# Tuning a nanobody against the ribosomal silencing factor RsfS

RsfS is a bacterial protein that restrains translation by keeping the ribosomal subunits apart. Our target is the version from Chloroflexota, possibly just one domain of it, and our binder is a 115-residue nanobody.

Target sequence: MLIIVVLKINNHLIDQIIEIAESKQASDLILLDVSPDCDFADLFIIMSAETKRQIKSILDDIMIELKKNGLDKRRVDGDNTLEWVVIDYGDLIVHIFDEKNREKYSIENVWGKSKEIVRIQ

Starting nanobody: QVQLQESGGGLVQAGGSLRLSCAVSGIIVSRSLVYWYRQAPGKQRELVAIIYGNGFTMYADSAKGRFTISRDNTKNTVYLQMDNLKPEDTAVYYCNARRKSDDYWGQGTQVTVSS

Backbone model:
Amino acid sequence: MLIIVVLKINNHLIDQIIEIAESKQASDLILLDVSPDCDFADLFIIMSAETKRQIKSILDDIMIELKKNGLDKRRVDGDNTLEWVVIDYGDLIVHIFDEKNREKYSIENVWGKSKEIVRIQ
Amino acid sequence: QVQLQESGGGLVQAGGSLRLSCAVSGIIVSRSLVYWYRQAPGKQRELVAIIYGNGFTMYADSAKGRFTISRDNTKNTVYLQMDNLKPEDTAVYYCNARRKSDDYWGQGTQVTVSS
């Protein structure tokens, strides 16, 4: 009921994030429903990129496009190093890793009850 | 009613160790996302470490190998163990506890590392 309405409102923005990531050649993108495991968020989007320039481009385009659609970030971390960037949208947290940190942490694998909704190589 | 209180800062010589504590009341740390940040004079606040509700941890590169974030659920407290401290680690250290709709900050604790 309320959850379904919230998910429908967010699906367009999630699709836009995925489209931005794909257009900028992000890899190993996962949309993960973490709500069974935690109280701090509903969804993670997790992706990898090869270069700092690519990470910056993805980060900026996501923030610009979502803001045009009325959703501003609550906070962003890691934008000064561009090795692991976290964009906090409240119910949704976006993680952009360089390849070394993606492999090191394997963050998608630590959520035992979570459900992968989308996976894109 | 949510309160975060950092402690354990102080003056320490290079190569030394400190353990910071973030005592939390009003929310349950094992169901929250908890960060340690630091901010040196004239610099932007930077992320140091994260501990997730499920116990998973992540570290900024500047902290990797020297700092360990941990949690004691019975005390509702998050820790930052800082080893092999360097003058570059001098900063005010803040904890932040994050829930879905809310996030809460402590007042910070000063860490000063002398050479």

The site on the target spans a loop around D39, F40 and D42, strands bearing R74, R75, D77, W84 and D88, and a helical patch with Y105, I107 and V110, next to W111. Numbering is sequential along each chain, with no antibody scheme. Every structure and effect on binding here is computed rather than measured.

## Trial 1: Y59→H and R98→K

If Y59→H and R98→K are made, binding is predicted to be better. In CDR3, lysine keeps arginine's salt bridge to the target's D88 and its hydrogen bonds to the F40 and G90 backbone. It also packs against F40, D88 and I93, and no longer crowds the target's positive R75.

In CDR2, H59 retains the backbone hydrogen bond to the target's Y105. Lysine's fit is the likelier explanation, though neither substitution is tested alone. Both carry forward.

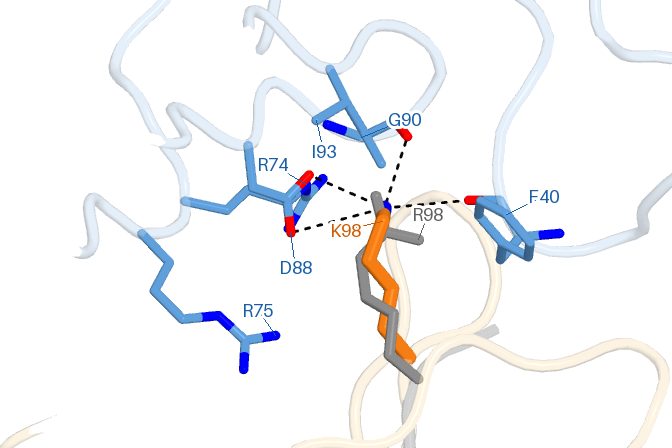
R98→K beside the target's F40, R75, D88 and I93, with the old side chain gray, the new one orange and target residues blue. Only one of the repeated predictions is pictured each time, with dashes for its possible hydrogen bonds; some don't hold up in repeat predictions, and the text doesn't count them.

## Trial 2: Y52→S and F56→R

Consider Y52→S with F56→R, which sharply worsens predicted binding. Of these CDR2 aromatics, Y52 rests against the target's F40, F44, I107 and W111, and F56 against Y105, I107 and V110. Shrinking one and charging the other probably leaves this oily surface poorly covered, but the variant cannot be placed reliably enough to check.

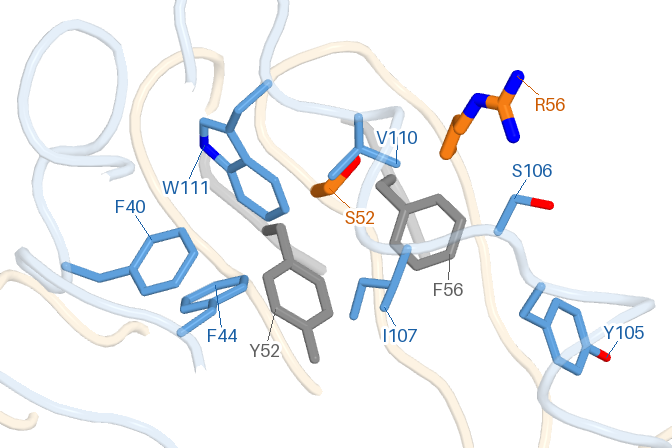
Y52→S and F56→R near the target's F40, Y105, I107 and W111.

## Trial 3: N54→D

As for N54→D, the nanobody ends up binding far worse in the model. This CDR2 residue still touches the target's W111 but loses its hydrogen bond to the V110 backbone, and the binder's Y52 loses one to the target's H95. Aspartate lacks asparagine's hydrogen-bond donor and brings charge to a hydrophobic patch, a plausible double cost.

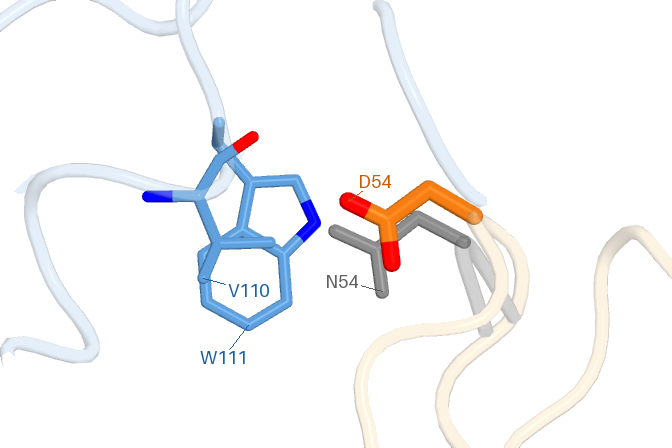
N54→D beside the target's V110 and W111.

## Trial 4: L33→R and N96→E

Predicted affinity after L33→R and N96→E is greatly reduced. Beforehand, L33 in CDR1 packs against the target's F40, and N96 in CDR3 hydrogen-bonds to its R75. Two longer, charged side chains may be hard to accommodate here, but with no dependable pose, the cause stays open.

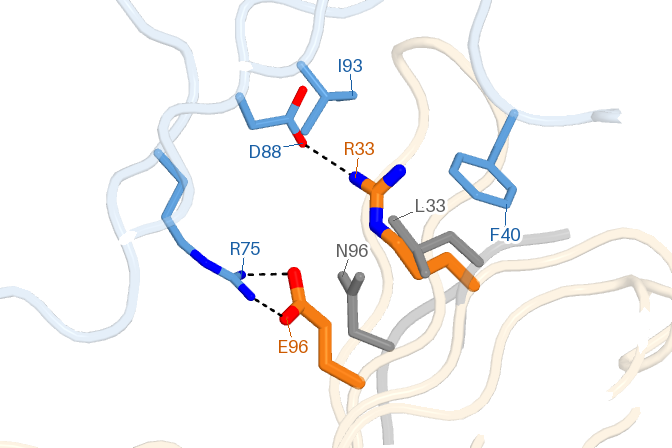
L33→R and N96→E near the target's F40, R75, D88 and I93.

## Trial 5: F56→G and S101→G

Testing F56→G with S101→G gives a large predicted loss relative to the best design so far. Without its ring, position 56 gives up its packing on the target's Y105, I107 and V110, and only grazes W84 and Y105. In CDR3, position 101 loses its backbone hydrogen bond to the target's R74. Either loss could matter, as could the flexibility glycine adds.

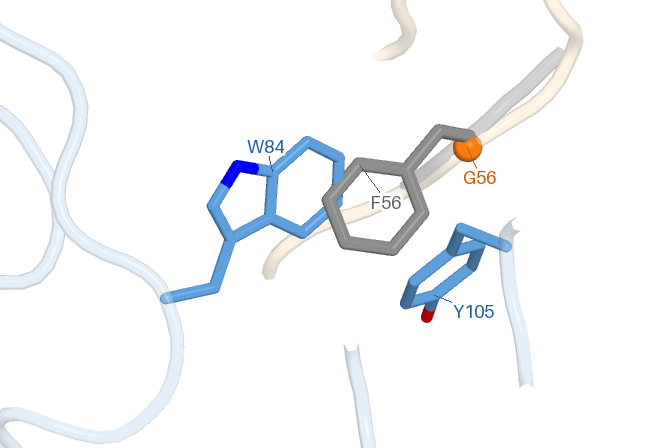
F56→G near the target's W84 and Y105, with the old binder laid onto the new pose.

## Trial 6: Y35→E and G53→W

Against the target, Y35→E with G53→W makes for a much worse predicted binder. Y35 in CDR1 lies against the target's R75, while G53 in CDR2 just brushes F40. Glutamate gives up a broad ring, and tryptophan may not fit where glycine sits. Both ideas are tentative, since no trustworthy pose emerges.

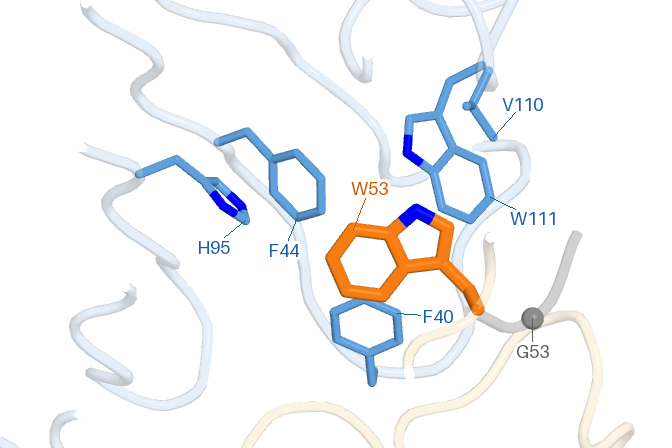
G53→W near the target's F40, F44, H95 and W111.

## Trial 7: S101→Y

If S101→Y is made, binding is likely to be better, according to the model. Tyrosine keeps serine's backbone hydrogen bond to the target's R74, packs against K8, R74, G90 and D91, and adds a hydrogen bond to D91. A ring with a polar tip seems to suit this charged edge by extending the interface. Y101 carries forward.

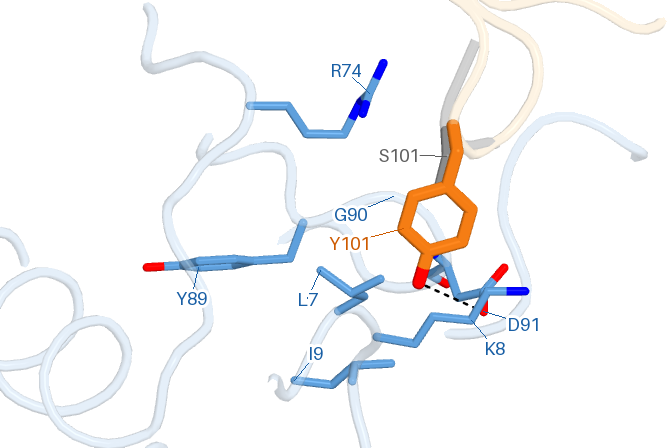
S101→Y among the target's K8, R74, G90 and D91.

## Trial 8: L33→Q, F56→G and R99→G

Consider L33→Q, F56→G and R99→G together, which improve predicted binding. Q33 packs against the target's F40 as leucine did, while G56 again sheds the ring's contacts. In CDR3, position 99 trades packing on the target's D39 for a backbone hydrogen bond to R74.

The whole pose shifts. The binder's R31 moves its salt bridge from the target's D39 to D37. Its Y35 gains hydrogen bonds to the target's R75 and D77, while its Y37 loses one to D77.

F56→G also appeared in the losing trial 5, so its effect may depend on its neighbors. No single substitution can take the credit, and all three carry forward.

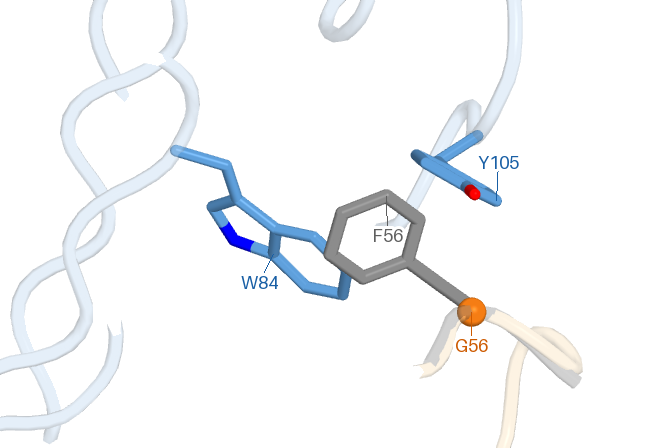
F56→G near the target's W84 and Y105, with the earlier binder laid onto the new pose.

## Trial 9: R31→K and Y101→Q

As for R31→K with Y101→Q, the nanobody is expected to bind about as well as before. In CDR1, lysine preserves the salt bridge to the target's D37 and the packing on W111. Y101 only skims the target since the shift, so there seems little to lose, and glutamine makes a backbone hydrogen bond to the target's R74. Neither is kept.

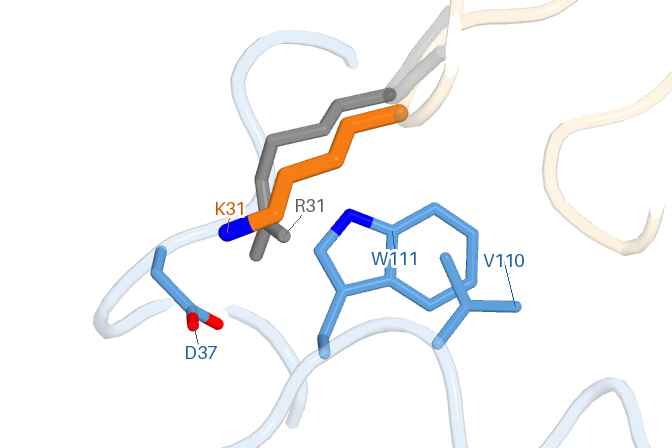
R31→K beside the target's D37, V110 and W111.

## Trial 10: Y35→E, G99→Y and K100→S

Computed affinity after Y35→E, G99→Y and K100→S is far lower, and the model finds no convincing placement. Y35 had been hydrogen-bonding to the target's R75 and D77, and G99 to R74 through the backbone. K100 in CDR3 had been lying along the target's D39, F40 and A41 and forming a salt bridge with D42.

Serine cannot replace that bridge, tyrosine may crowd the loop, and glutamate could repel the target's D77. Their shares of the loss are unknown.

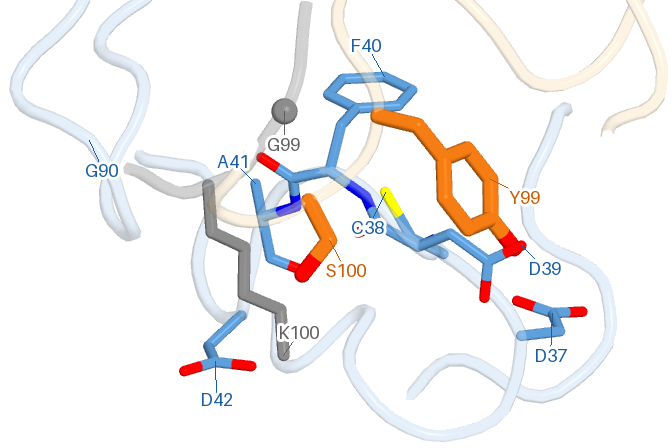
K100→S and G99→Y near the target's D39, F40, A41 and D42, with the variant laid onto the earlier design's pose.

## Trial 11: I28→T and V29→F

For the I28→T and V29→F variant, the prediction is a gain over the best design so far. Neither CDR1 position touched the target consistently before. T28 now hydrogen-bonds to the target's D39 through both backbone and side chain, as a small hydroxyl residue can, and the binder's R31 gains packing on the target's V110.

F29 still makes no lasting contact, so any contribution is probably indirect. Both carry forward.

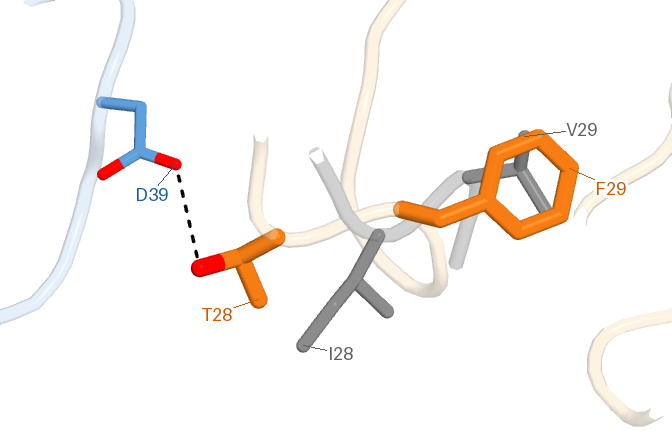
I28→T and V29→F near the target's D39.

## Trial 12: R31→W

Against the target, R31→W makes for a worse binder in the prediction. Tryptophan packs against the target's D37, V110 and W111, but loses arginine's salt bridge and backbone hydrogen bond with D37. Since lysine was tolerated in trial 9, positive charge looks more useful here than bulk.

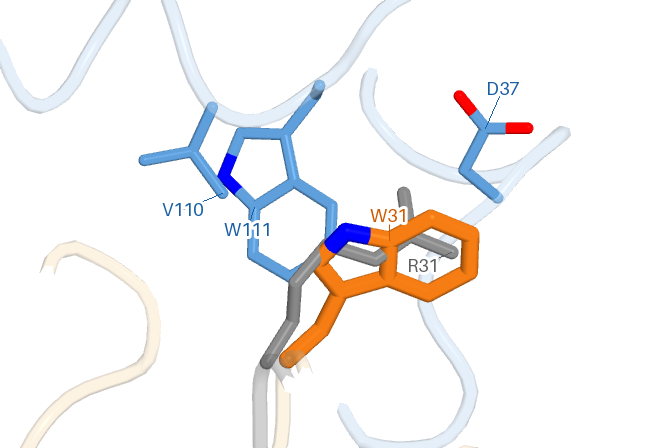
R31→W against the target's D37, V110 and W111.

## Trial 13: T28→N and Y101→D

If T28→N and Y101→D are made, predicted binding is comparable. N28 keeps the backbone hydrogen bond to the target's D39 but loses the side-chain one. D101 makes a backbone hydrogen bond to the target's R74, and the binder's R31 gains one to the V110 backbone. These changes may offset each other, and the pair is not kept.

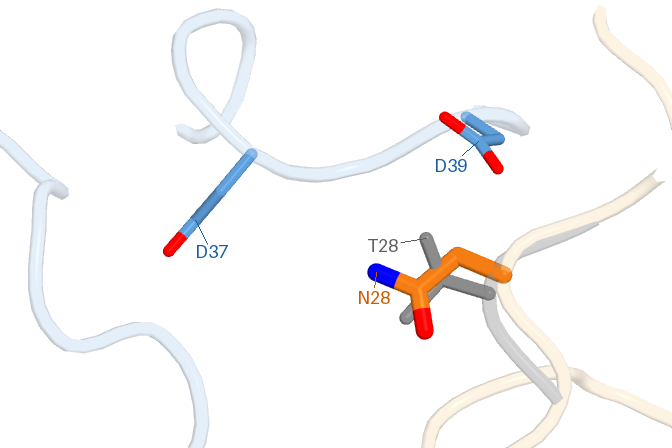
T28→N beside the target's D37 and D39.

## Trial 14: S32→W and N54→Q

Consider S32→W with N54→Q, which worsens modelled binding. In CDR1, W32 packs against the target's D39 and F40, where serine hardly reached F40. Q54 adds the target's V110 to asparagine's contacts with Y105 and I107.

The binder's T28 loses its side-chain hydrogen bond to D39, but so did position 28 in trial 13 without a net penalty. The contacts do not fully explain this result.

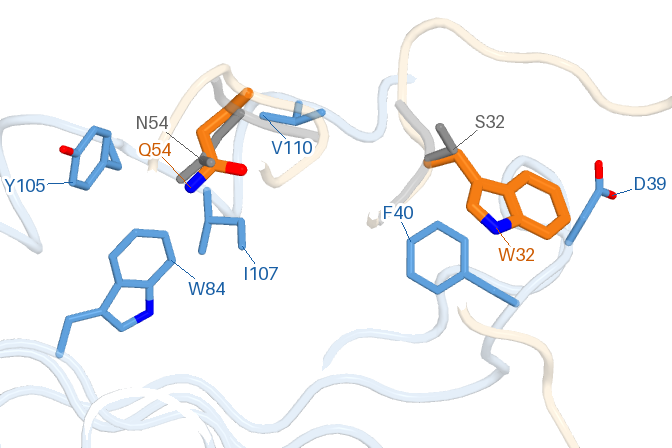
N54→Q and S32→W near the target's D39, F40, Y105, I107 and V110.

## Trial 15: R31→W and G56→V

As for R31→W with G56→V, predicted binding ends up far worse, and the pose becomes uncertain. Tryptophan again removes the charge that pairs with the target's D37. Alone it cost less, which suggests valine adds to the damage. G56 only brushes the target's W84 and Y105, and a branched residue may crowd them or strain the loop.

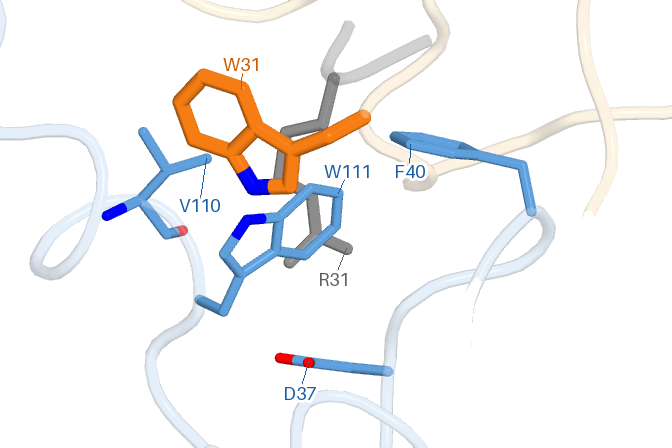
R31→W near the target's D37, V110 and W111, with the variant laid onto the earlier design's pose.

## Trial 16: K98→N and D103→M

Predicted affinity after K98→N and D103→M is reduced. N98 hydrogen-bonds to the target's R75 and D88, but loses the D88 salt bridge and the bonds to the F40 and G90 backbone. Also in CDR3, M103 merely packs against the target's R74 and R75, where aspartate formed salt bridges. Losing charge pairs at both positions probably outweighs the new contacts.

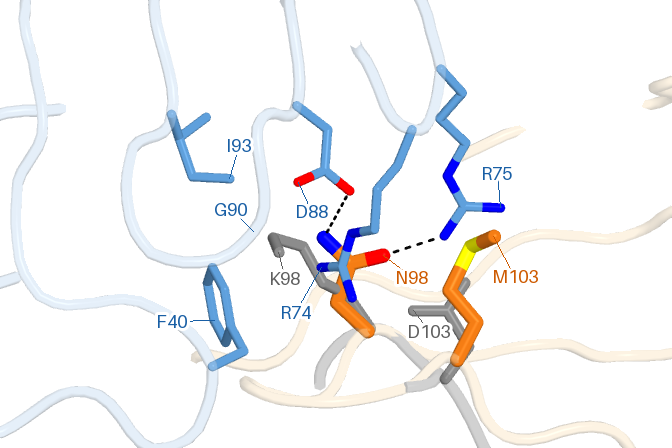
K98→N and D103→M among the target's F40, R74, R75 and D88.

## What the target wants

The best design overall comes from trial 11 and carries I28→T, V29→F, L33→Q, F56→G, Y59→H, R98→K, R99→G and S101→Y. Its interface is confidently modelled, and its predicted binding is far better than the starting nanobody's.

Final nanobody: QVQLQESGGGLVQAGGSLRLSCAVSGITFSRSQVYWYRQAPGKQRELVAIIYGNGGTMHADSAKGRFTISRDNTKNTVYLQMDNLKPEDTAVYYCNAKGKYDDYWGQGTQVTVSS

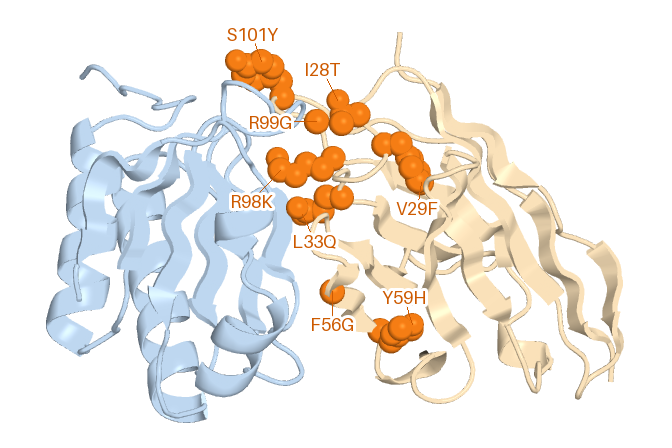
The whole final complex, with the target pale blue, the binder pale orange and side chains that differ from the start as orange spheres.

The predictions favor matched charges: arginine or lysine at binder position 31 for the target's D37, lysine at 98 for D88, lysine at 100 for D42, and aspartate at 103 for R74 and R75. The evidence is most direct at 31, since the others change only in combinations.

Around those pairs, the favored design has tyrosines at 35 and 52 that pack and hydrogen-bond at the target's D77. The binder's Y35, Y37 and N96 hydrogen-bond to the target's R75, its Q33 covers F40, and a small polar residue at 28 meets D39. Position 54 suits neutral asparagine, and the final pose goes with glycines at 56 and 99. Position 101 benefits from tyrosine before the shift and appears tolerant afterward.

The predictions argue against tryptophan at 31 and, at least in the earlier pose, aspartate at 54. Combinations with glutamate at 35, or added bulk at 32, 53, 56 or 99, also fare poorly, though the individual culprits are less certain.